The target was a lysozyme from Bartonella.

Target sequence: MRKISKEGLALIKQWEGLRLHAYEDAIGVWTIDYGHAVQAGEPIIQEGMKIIESQTETILEQDLKQFESTVEQAVTVPLTDQQFATLVSFCYNVGAEAFCNSTLLKKLNKGDYEFVLAELQKWISAGGKRL

Starting minibinder sequence: DEEIRRIIEDLIKNAKEVIEEAKENGVDEEIVEKAELEYNEALRQYRNGEASLWASRRRLRRTLFRAIAQQ

Predicted starting complex, target first:
Amino acid sequence: MRKISKEGLALIKQWEGLRLHAYEDAIGVWTIDYGHAVQAGEPIIQEGMKIIESQTETILEQDLKQFESTVEQAVTVPLTDQQFATLVSFCYNVGAEAFCNSTLLKKLNKGDYEFVLAELQKWISAGGKRL
Amino acid sequence: DEEIRRIIEDLIKNAKEVIEEAKENGVDEEIVEKAELEYNEALRQYRNGEASLWASRRRLRRTLFRAIAQQ
């Protein structure tokens, strides 16, 4: 099973941003770390909760596992490590079902690499690196 | 912080551009309308201070990525 590279993980951390203290998202869901919430499983997040820096990467790696698997299984064309990380980040943000049914994925699987990945890189905010 | 506000402003710009591009590319009107409603509500919350900066950032990222998925 393909894993995000060390360099790809660093990019995802930069893109997602880190919170050590639980916050409520815009729809009332308690969230922490790099976007970890109740739907991702343990740890279960509640008001006033905080984590320490040594916990942050382990939580993110656990949260990303299902999305690594989803991207590896759904994408039928070769990906660089950075492209893989970008798509895993995308899948993490939109959800596995939305990713698998997306027009973007369909275009990628037809070989339309540069258009699809350029769109993702062009619209990624906050410290995103070029692919 | 100032850094996260700058990130949010970039997300606002990018999400608007992707939604407008979707209109030009003939994406389903219902999908575009839903994206516009999500975008406008996220923008309103942010500008009125009704959500934390991190919540606004998360919501606008979601809006942008969901719009990209429809391209």

All structures and binding outcomes described here were computed predictions, and none was measured experimentally.

The first variant changed isoleucine 68 to valine in the binder's third helix, where the isoleucine lay against target Phe90 and Trp123. The substitution amounted to a downgrade in predicted binding, so the starting design remained the reference. The complex could not be modelled with confidence, but the shorter valine may have covered these rings less well in this design.

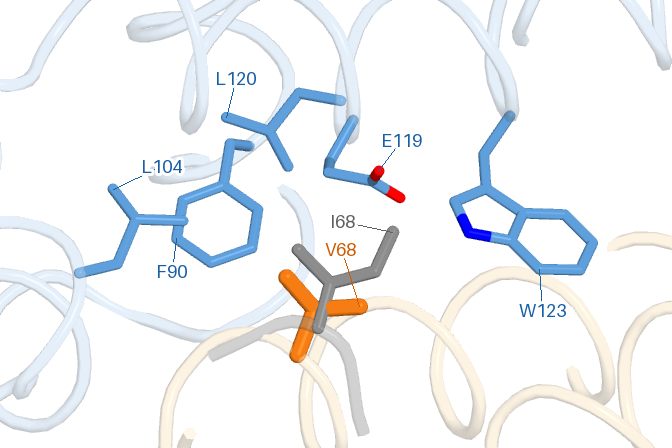
Isoleucine 68 to valine, with the old side chain gray, the new one orange, and target residues including Phe90 and Trp123 blue. Dashes in these pictures mark polar contacts in a single prediction; a bond that most other predictions lack is treated as absent in the text.

The next variant combined leucine 11 to isoleucine, valine 18 to isoleucine and arginine 57 to lysine. Only Arg57, in helix 3, had steady target contacts, hydrogen bonding to the backbone of Trp15 and Glu16. This binder was predicted to bind more weakly than the reference. Its placement was uncertain. Lysine may have failed to reproduce arginine's bonds, although that substitution was not isolated.

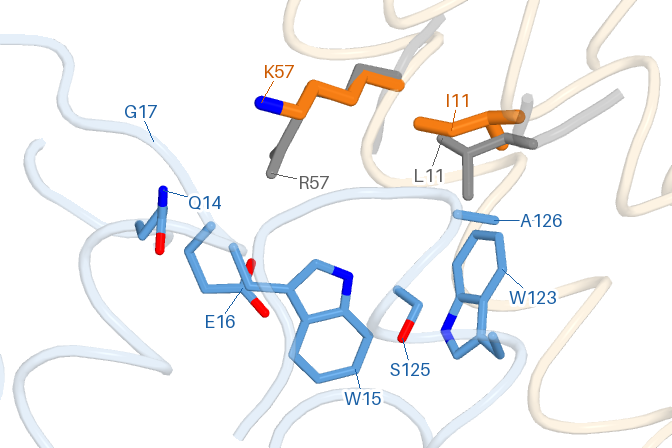
Arginine 57 to lysine and leucine 11 to isoleucine, with target Trp15, Glu16 and Trp123.

Glutamate 17 to arginine, arginine 57 to isoleucine and isoleucine 68 to aspartate came together. Binder Glu17 had no steady partner, whereas Arg57 bonded to the target backbone and Ile68 met its aromatic rings. Predicted engagement with the target faded. No reliable arrangement emerged, but losing a hydrogen bond donor and putting a charge against the rings were both plausible costs.

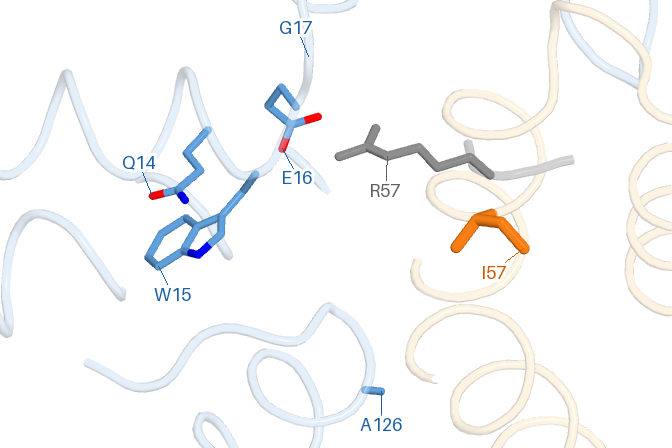
Arginine 57 to isoleucine, with target Trp15 and Glu16.

Arginine 61 to tyrosine replaced a helix 3 residue that formed a salt bridge with target Glu16 and bonded to the backbone of target Trp15. Predicted binding worsened. The new contacts were unresolved, but a neutral tyrosine could not have kept the salt bridge, which probably mattered.

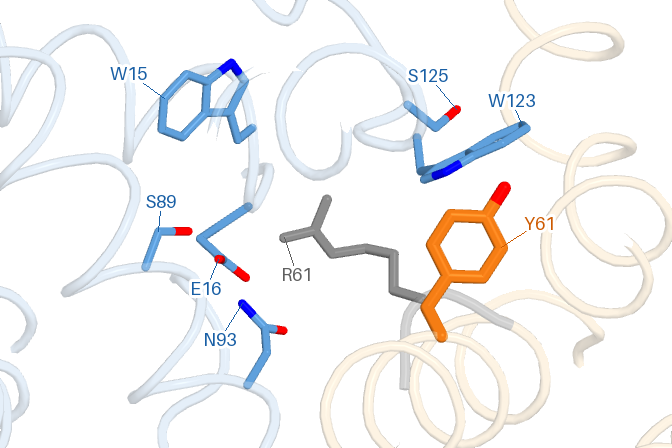
Arginine 61 to tyrosine, laid onto the reference pose beside target Trp15, Glu16 and Asn93.

Glutamate 21 to isoleucine was combined with arginine 57 to glutamate and isoleucine 68 to threonine. Binder Glu21 sat near the like charge of target Glu119, while the other two made their backbone and aromatic contacts. The variant was predicted to bind far less tightly than the reference and could not be placed reliably. Any relief of repulsion was perhaps outweighed by an acid facing backbone carbonyls and a polar group facing the rings.

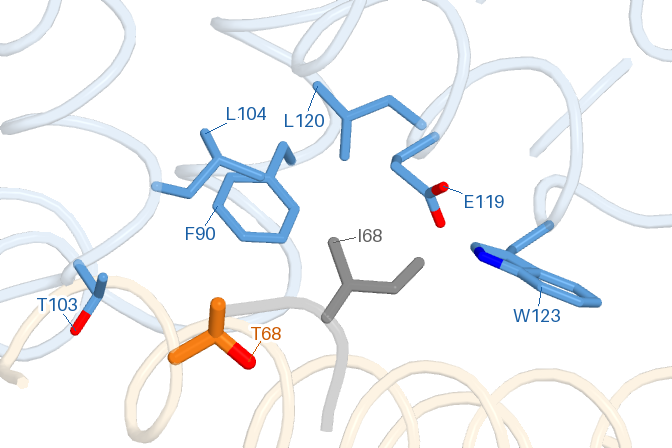
Isoleucine 68 to threonine, laid onto the reference pose beside target Phe90 and Trp123.

Glutamine 71 to leucine altered the binder's last residue, whose backbone hydrogen bonded to target Lys107. This was a large upgrade in predicted binding, and the variant became the reference. The backbone bond persisted. Binder Arg58 moved from target Asp25 to Gly35, binder Arg66 reached target Val94, and binder Leu64 lost contact with target Trp123. A nonpolar terminal side chain may have helped the helix settle differently.

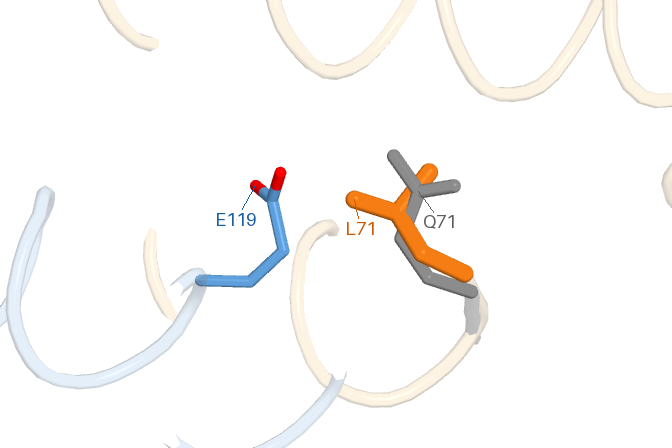
Glutamine 71 to leucine, with target Glu119.

Leucine 11 to isoleucine, alanine 55 to valine and arginine 61 to glutamine followed. In the new reference, Leu11 touched target Ala126 and Gly127, and Ala55 touched target Asp25. Binder Arg61 linked target Glu16, Asn93 and the backbone of Ile124 and Ala126. This binder was predicted to bind far more weakly. Its Val55 added contacts with target Tyr23 and Ala26, but Ile11 disengaged and Gln61 kept only the bond to Asn93. Loss of the arginine network was a likely contributor.

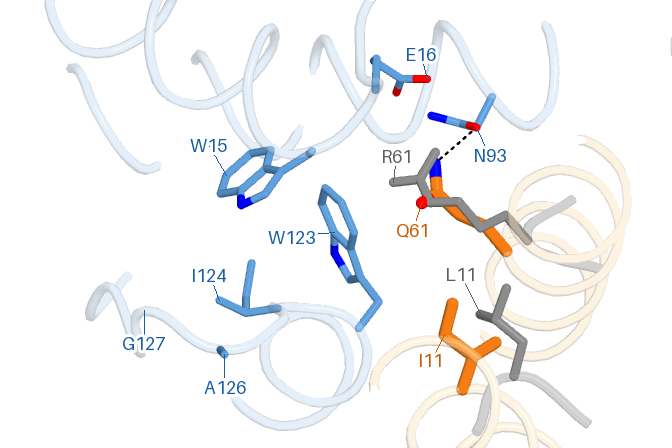
Arginine 61 to glutamine and leucine 11 to isoleucine, with target Glu16, Asn93 and Ala126.

Helix 1 next received asparagine 14 to aspartate, glutamate 21 to arginine and alanine 22 to leucine. Asn14 rested on target Trp123, Glu21 still faced target Glu119, and Ala22 had no steady contact. Predicted engagement intensified, and all three substitutions were carried forward. Asp14 stayed on the ring, Leu22 found no partner, and Arg21 formed a salt bridge with Glu119, despite approaching target Lys122. Turning repulsion into attraction was a plausible explanation, though it was not tested alone.

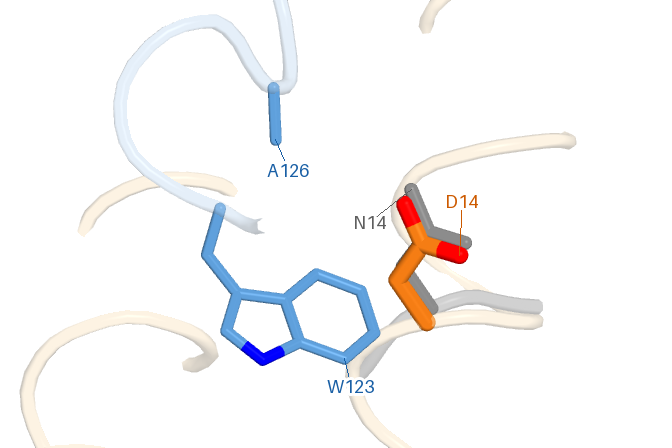
Asparagine 14 to aspartate, with target Trp123 and Ala126.

Isoleucine 7 to arginine changed a helix 1 residue lying against target Gly127. Modelled binding worsened. Arg7 only grazed target Lys129, Arg130 and Leu131, and binder Leu11 lost its hold on target Ala126 and Gly127. A long cation probably suited this positively charged stretch poorly.

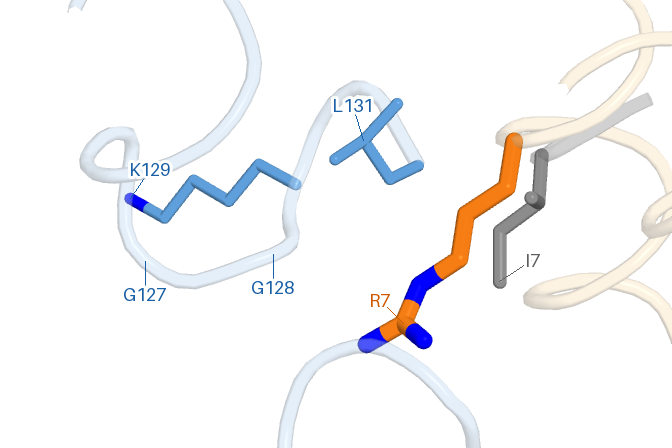
Isoleucine 7 to arginine, with target Gly127, Lys129 and Leu131.

Phenylalanine 65 to tyrosine added a hydroxyl to a helix 3 ring nestled among target Phe90, Asn93, Trp123 and Ile124. The variant was predicted to bind less tightly than the reference. Tyr65 bonded to the backbone of Ile124 but left Trp123, and binder Arg61 lost its bond to Asn93. Accommodating the hydroxyl apparently cost more than it returned.

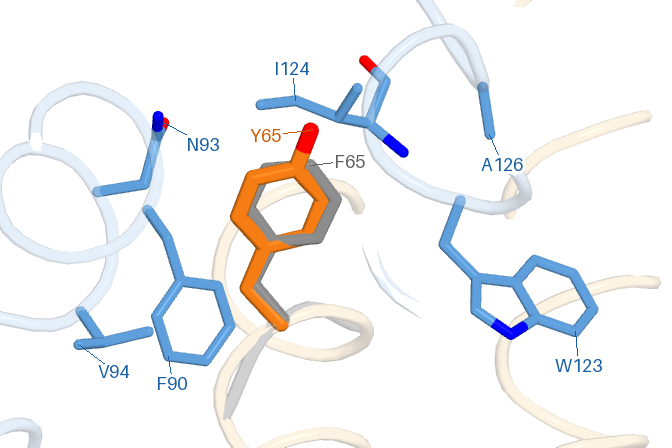
Phenylalanine 65 to tyrosine, with target Phe90, Asn93, Trp123 and Ile124.

Glutamate 17 to asparagine accompanied arginine 61 to methionine and arginine 62 to serine. Glu17 now paired with target Lys122 and touched Trp123, Arg61 held its polar network, and Arg62 bonded to the target backbone at Asn93 and Val94. The set was a large downgrade in predicted binding. Asn17 disengaged, Met61 merely leaned on target Trp15 and Glu16, and Ser62 scarcely reached Asn93. Packing seemed unable to replace the lost polar bonds.

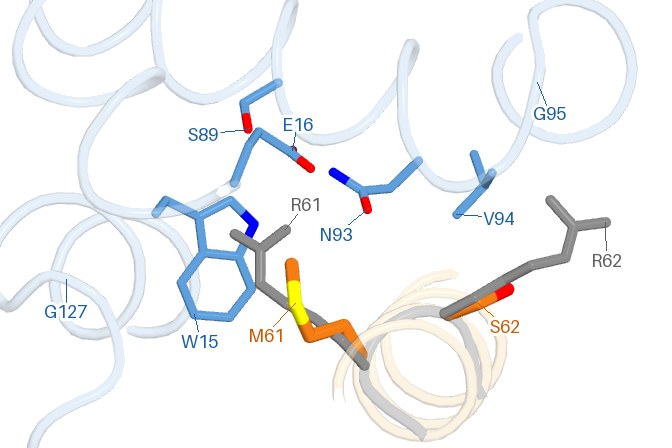
Arginine 61 to methionine and arginine 62 to serine, with target Glu16, Asn93 and Val94.

Isoleucine 68 to valine was tried again, with the isoleucine still against target Phe90 and Trp123. This binder was predicted to bind more strongly than the reference and replaced it. Valine touched the same rings, so the contacts did not explain the gain. The intervening substitutions may have seated the helix so that a smaller residue fitted better.

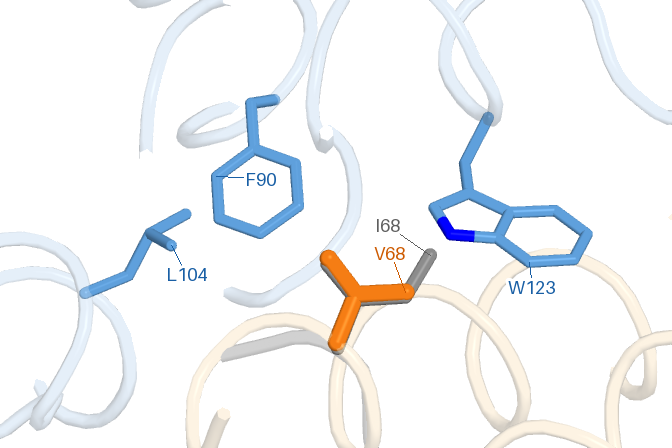
Isoleucine 68 to valine, with target Phe90, Leu104 and Trp123.

Aspartate 14 to leucine, glutamate 17 to tyrosine and leucine 71 to tryptophan were combined. The first two touched target Trp123, Glu17 also paired with target Lys122, and Leu71 lay against target Phe115 and Glu119. Predicted engagement faded sharply. The replacements kept their packing partners, but the salt bridges from binder positions 17 and 21 disappeared, as did the bond from Arg61 to target Asn93. Lost charge pairing and added bulk may both have contributed.

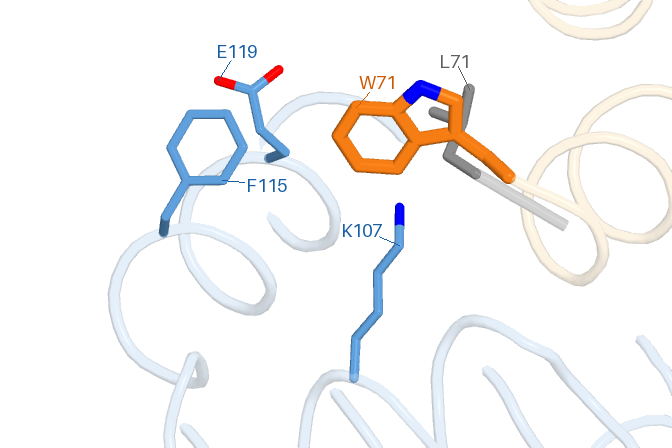
Leucine 71 to tryptophan, with target Lys107, Phe115 and Glu119.

Arginine 59 to glutamine altered a helix 3 residue resting on target Ala26. Predicted binding held about level, and the reference was retained. Glutamine made the same contact, with small shifts elsewhere, suggesting that the charge was dispensable here.

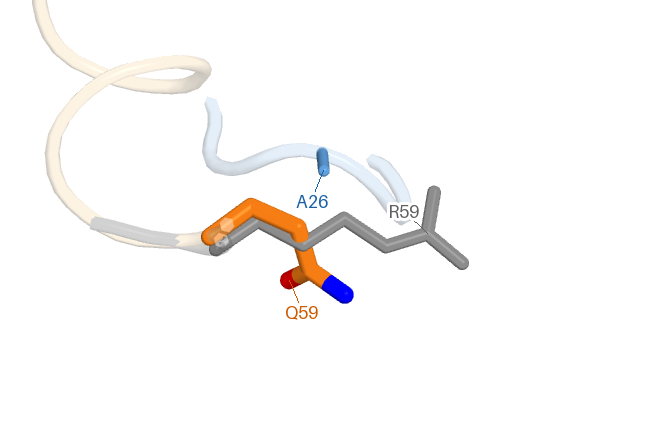
Arginine 59 to glutamine, with target Ala26.

Another variant joined valine 18 to alanine, arginine 58 to tryptophan and leucine 64 to valine. Val18 and Leu64 both contacted target Trp123 in this reference, while Arg58 only brushed target Tyr23, Asp25 and Gly35. The variant was predicted to bind far less tightly. Val64 still met Trp123, but Ala18 hardly reached it, and Trp58 found no firm partner. Thinner packing around Trp123 and poorly accommodated bulk were both possible causes.

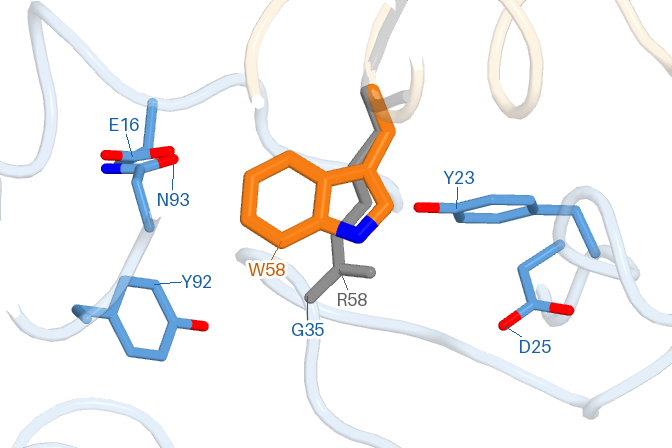
Arginine 58 to tryptophan, with target Glu16, Asp25, Tyr92 and Asn93.

Isoleucine 7 to valine shortened the side chain lying on target Gly127. The substitution was roughly neutral for predicted binding and was not kept. Valine preserved the contact, so a smaller branched residue appeared sufficient.

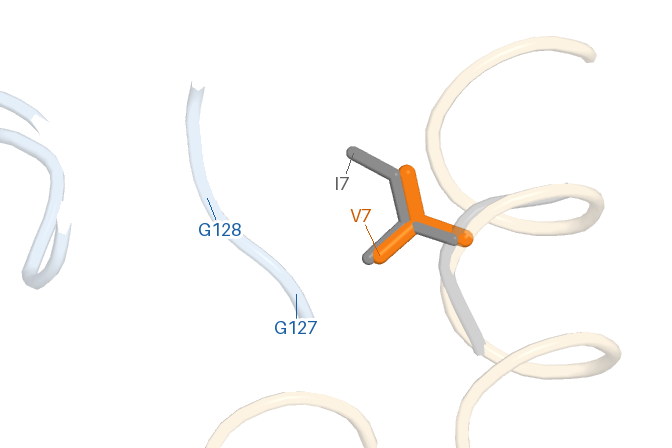
Isoleucine 7 to valine, with target Gly127 and Gly128.

Alanine 55 to leucine enlarged the helix 3 residue facing target Asp25. This binder was predicted to bind more weakly than the reference. Leucine also reached target Ala26, but binder Gln45 lost its packing and backbone hydrogen bond there. The larger side chain probably displaced a more useful interaction.

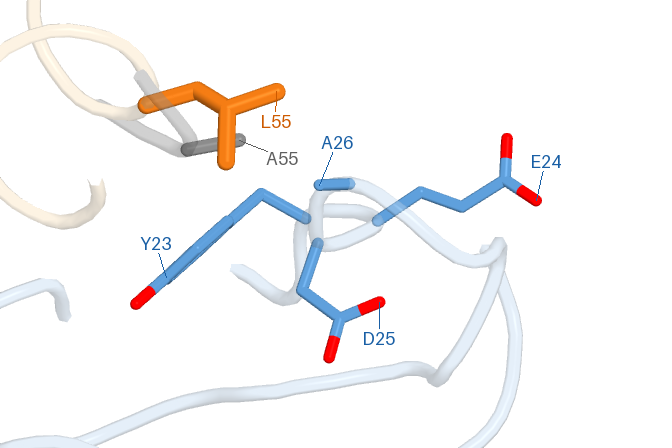
Alanine 55 to leucine, with target Asp25 and Ala26.

The best design carried asparagine 14 to aspartate, glutamate 21 to arginine, alanine 22 to leucine, isoleucine 68 to valine and glutamine 71 to leucine. It was predicted to bind far better than the starting design, with a confidently modelled interface.

Final sequence: DEEIRRIIEDLIKDAKEVIERLKENGVDEEIVEKAELEYNEALRQYRNGEASLWASRRRLRRTLFRAVAQL

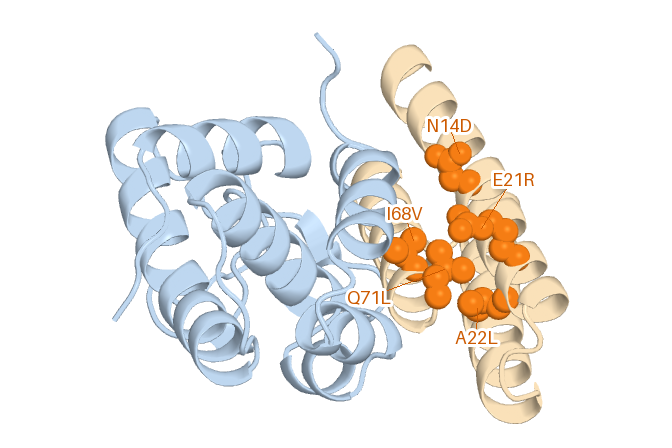
The final complex, with the target pale blue, the binder pale orange and side chains differing from the start as orange spheres.

Overall, the predictions favored a binder that covered target Phe90 and Trp123 with nonpolar side chains, supplied by Val18, Leu64, Phe65 and Val68. The preferred size at position 68 depended on the surrounding sequence. Leucine at binder position 71, beside target Phe115 and Glu119, gave the clearest gain from a single substitution.

Around this center, the predictions favored binder arginines at 57, 61 and 62 for bonding to the target backbone, with Arg61 also pairing with target Glu16. Of these, only position 61 was tested alone. They also favored complementary charges, with binder Glu17 facing target Lys122 and binder Arg21 facing target Glu119, although both inferences came from combined substitutions. Binder position 7 suited a branched nonpolar residue, position 55 suited a small one, and position 59 tolerated glutamine. The changes to avoid were removing the backbone-bonding arginines at 57 and 61, placing arginine at 7, adding polar groups at 65 or probably 68, and adding bulk that displaced existing polar bonds.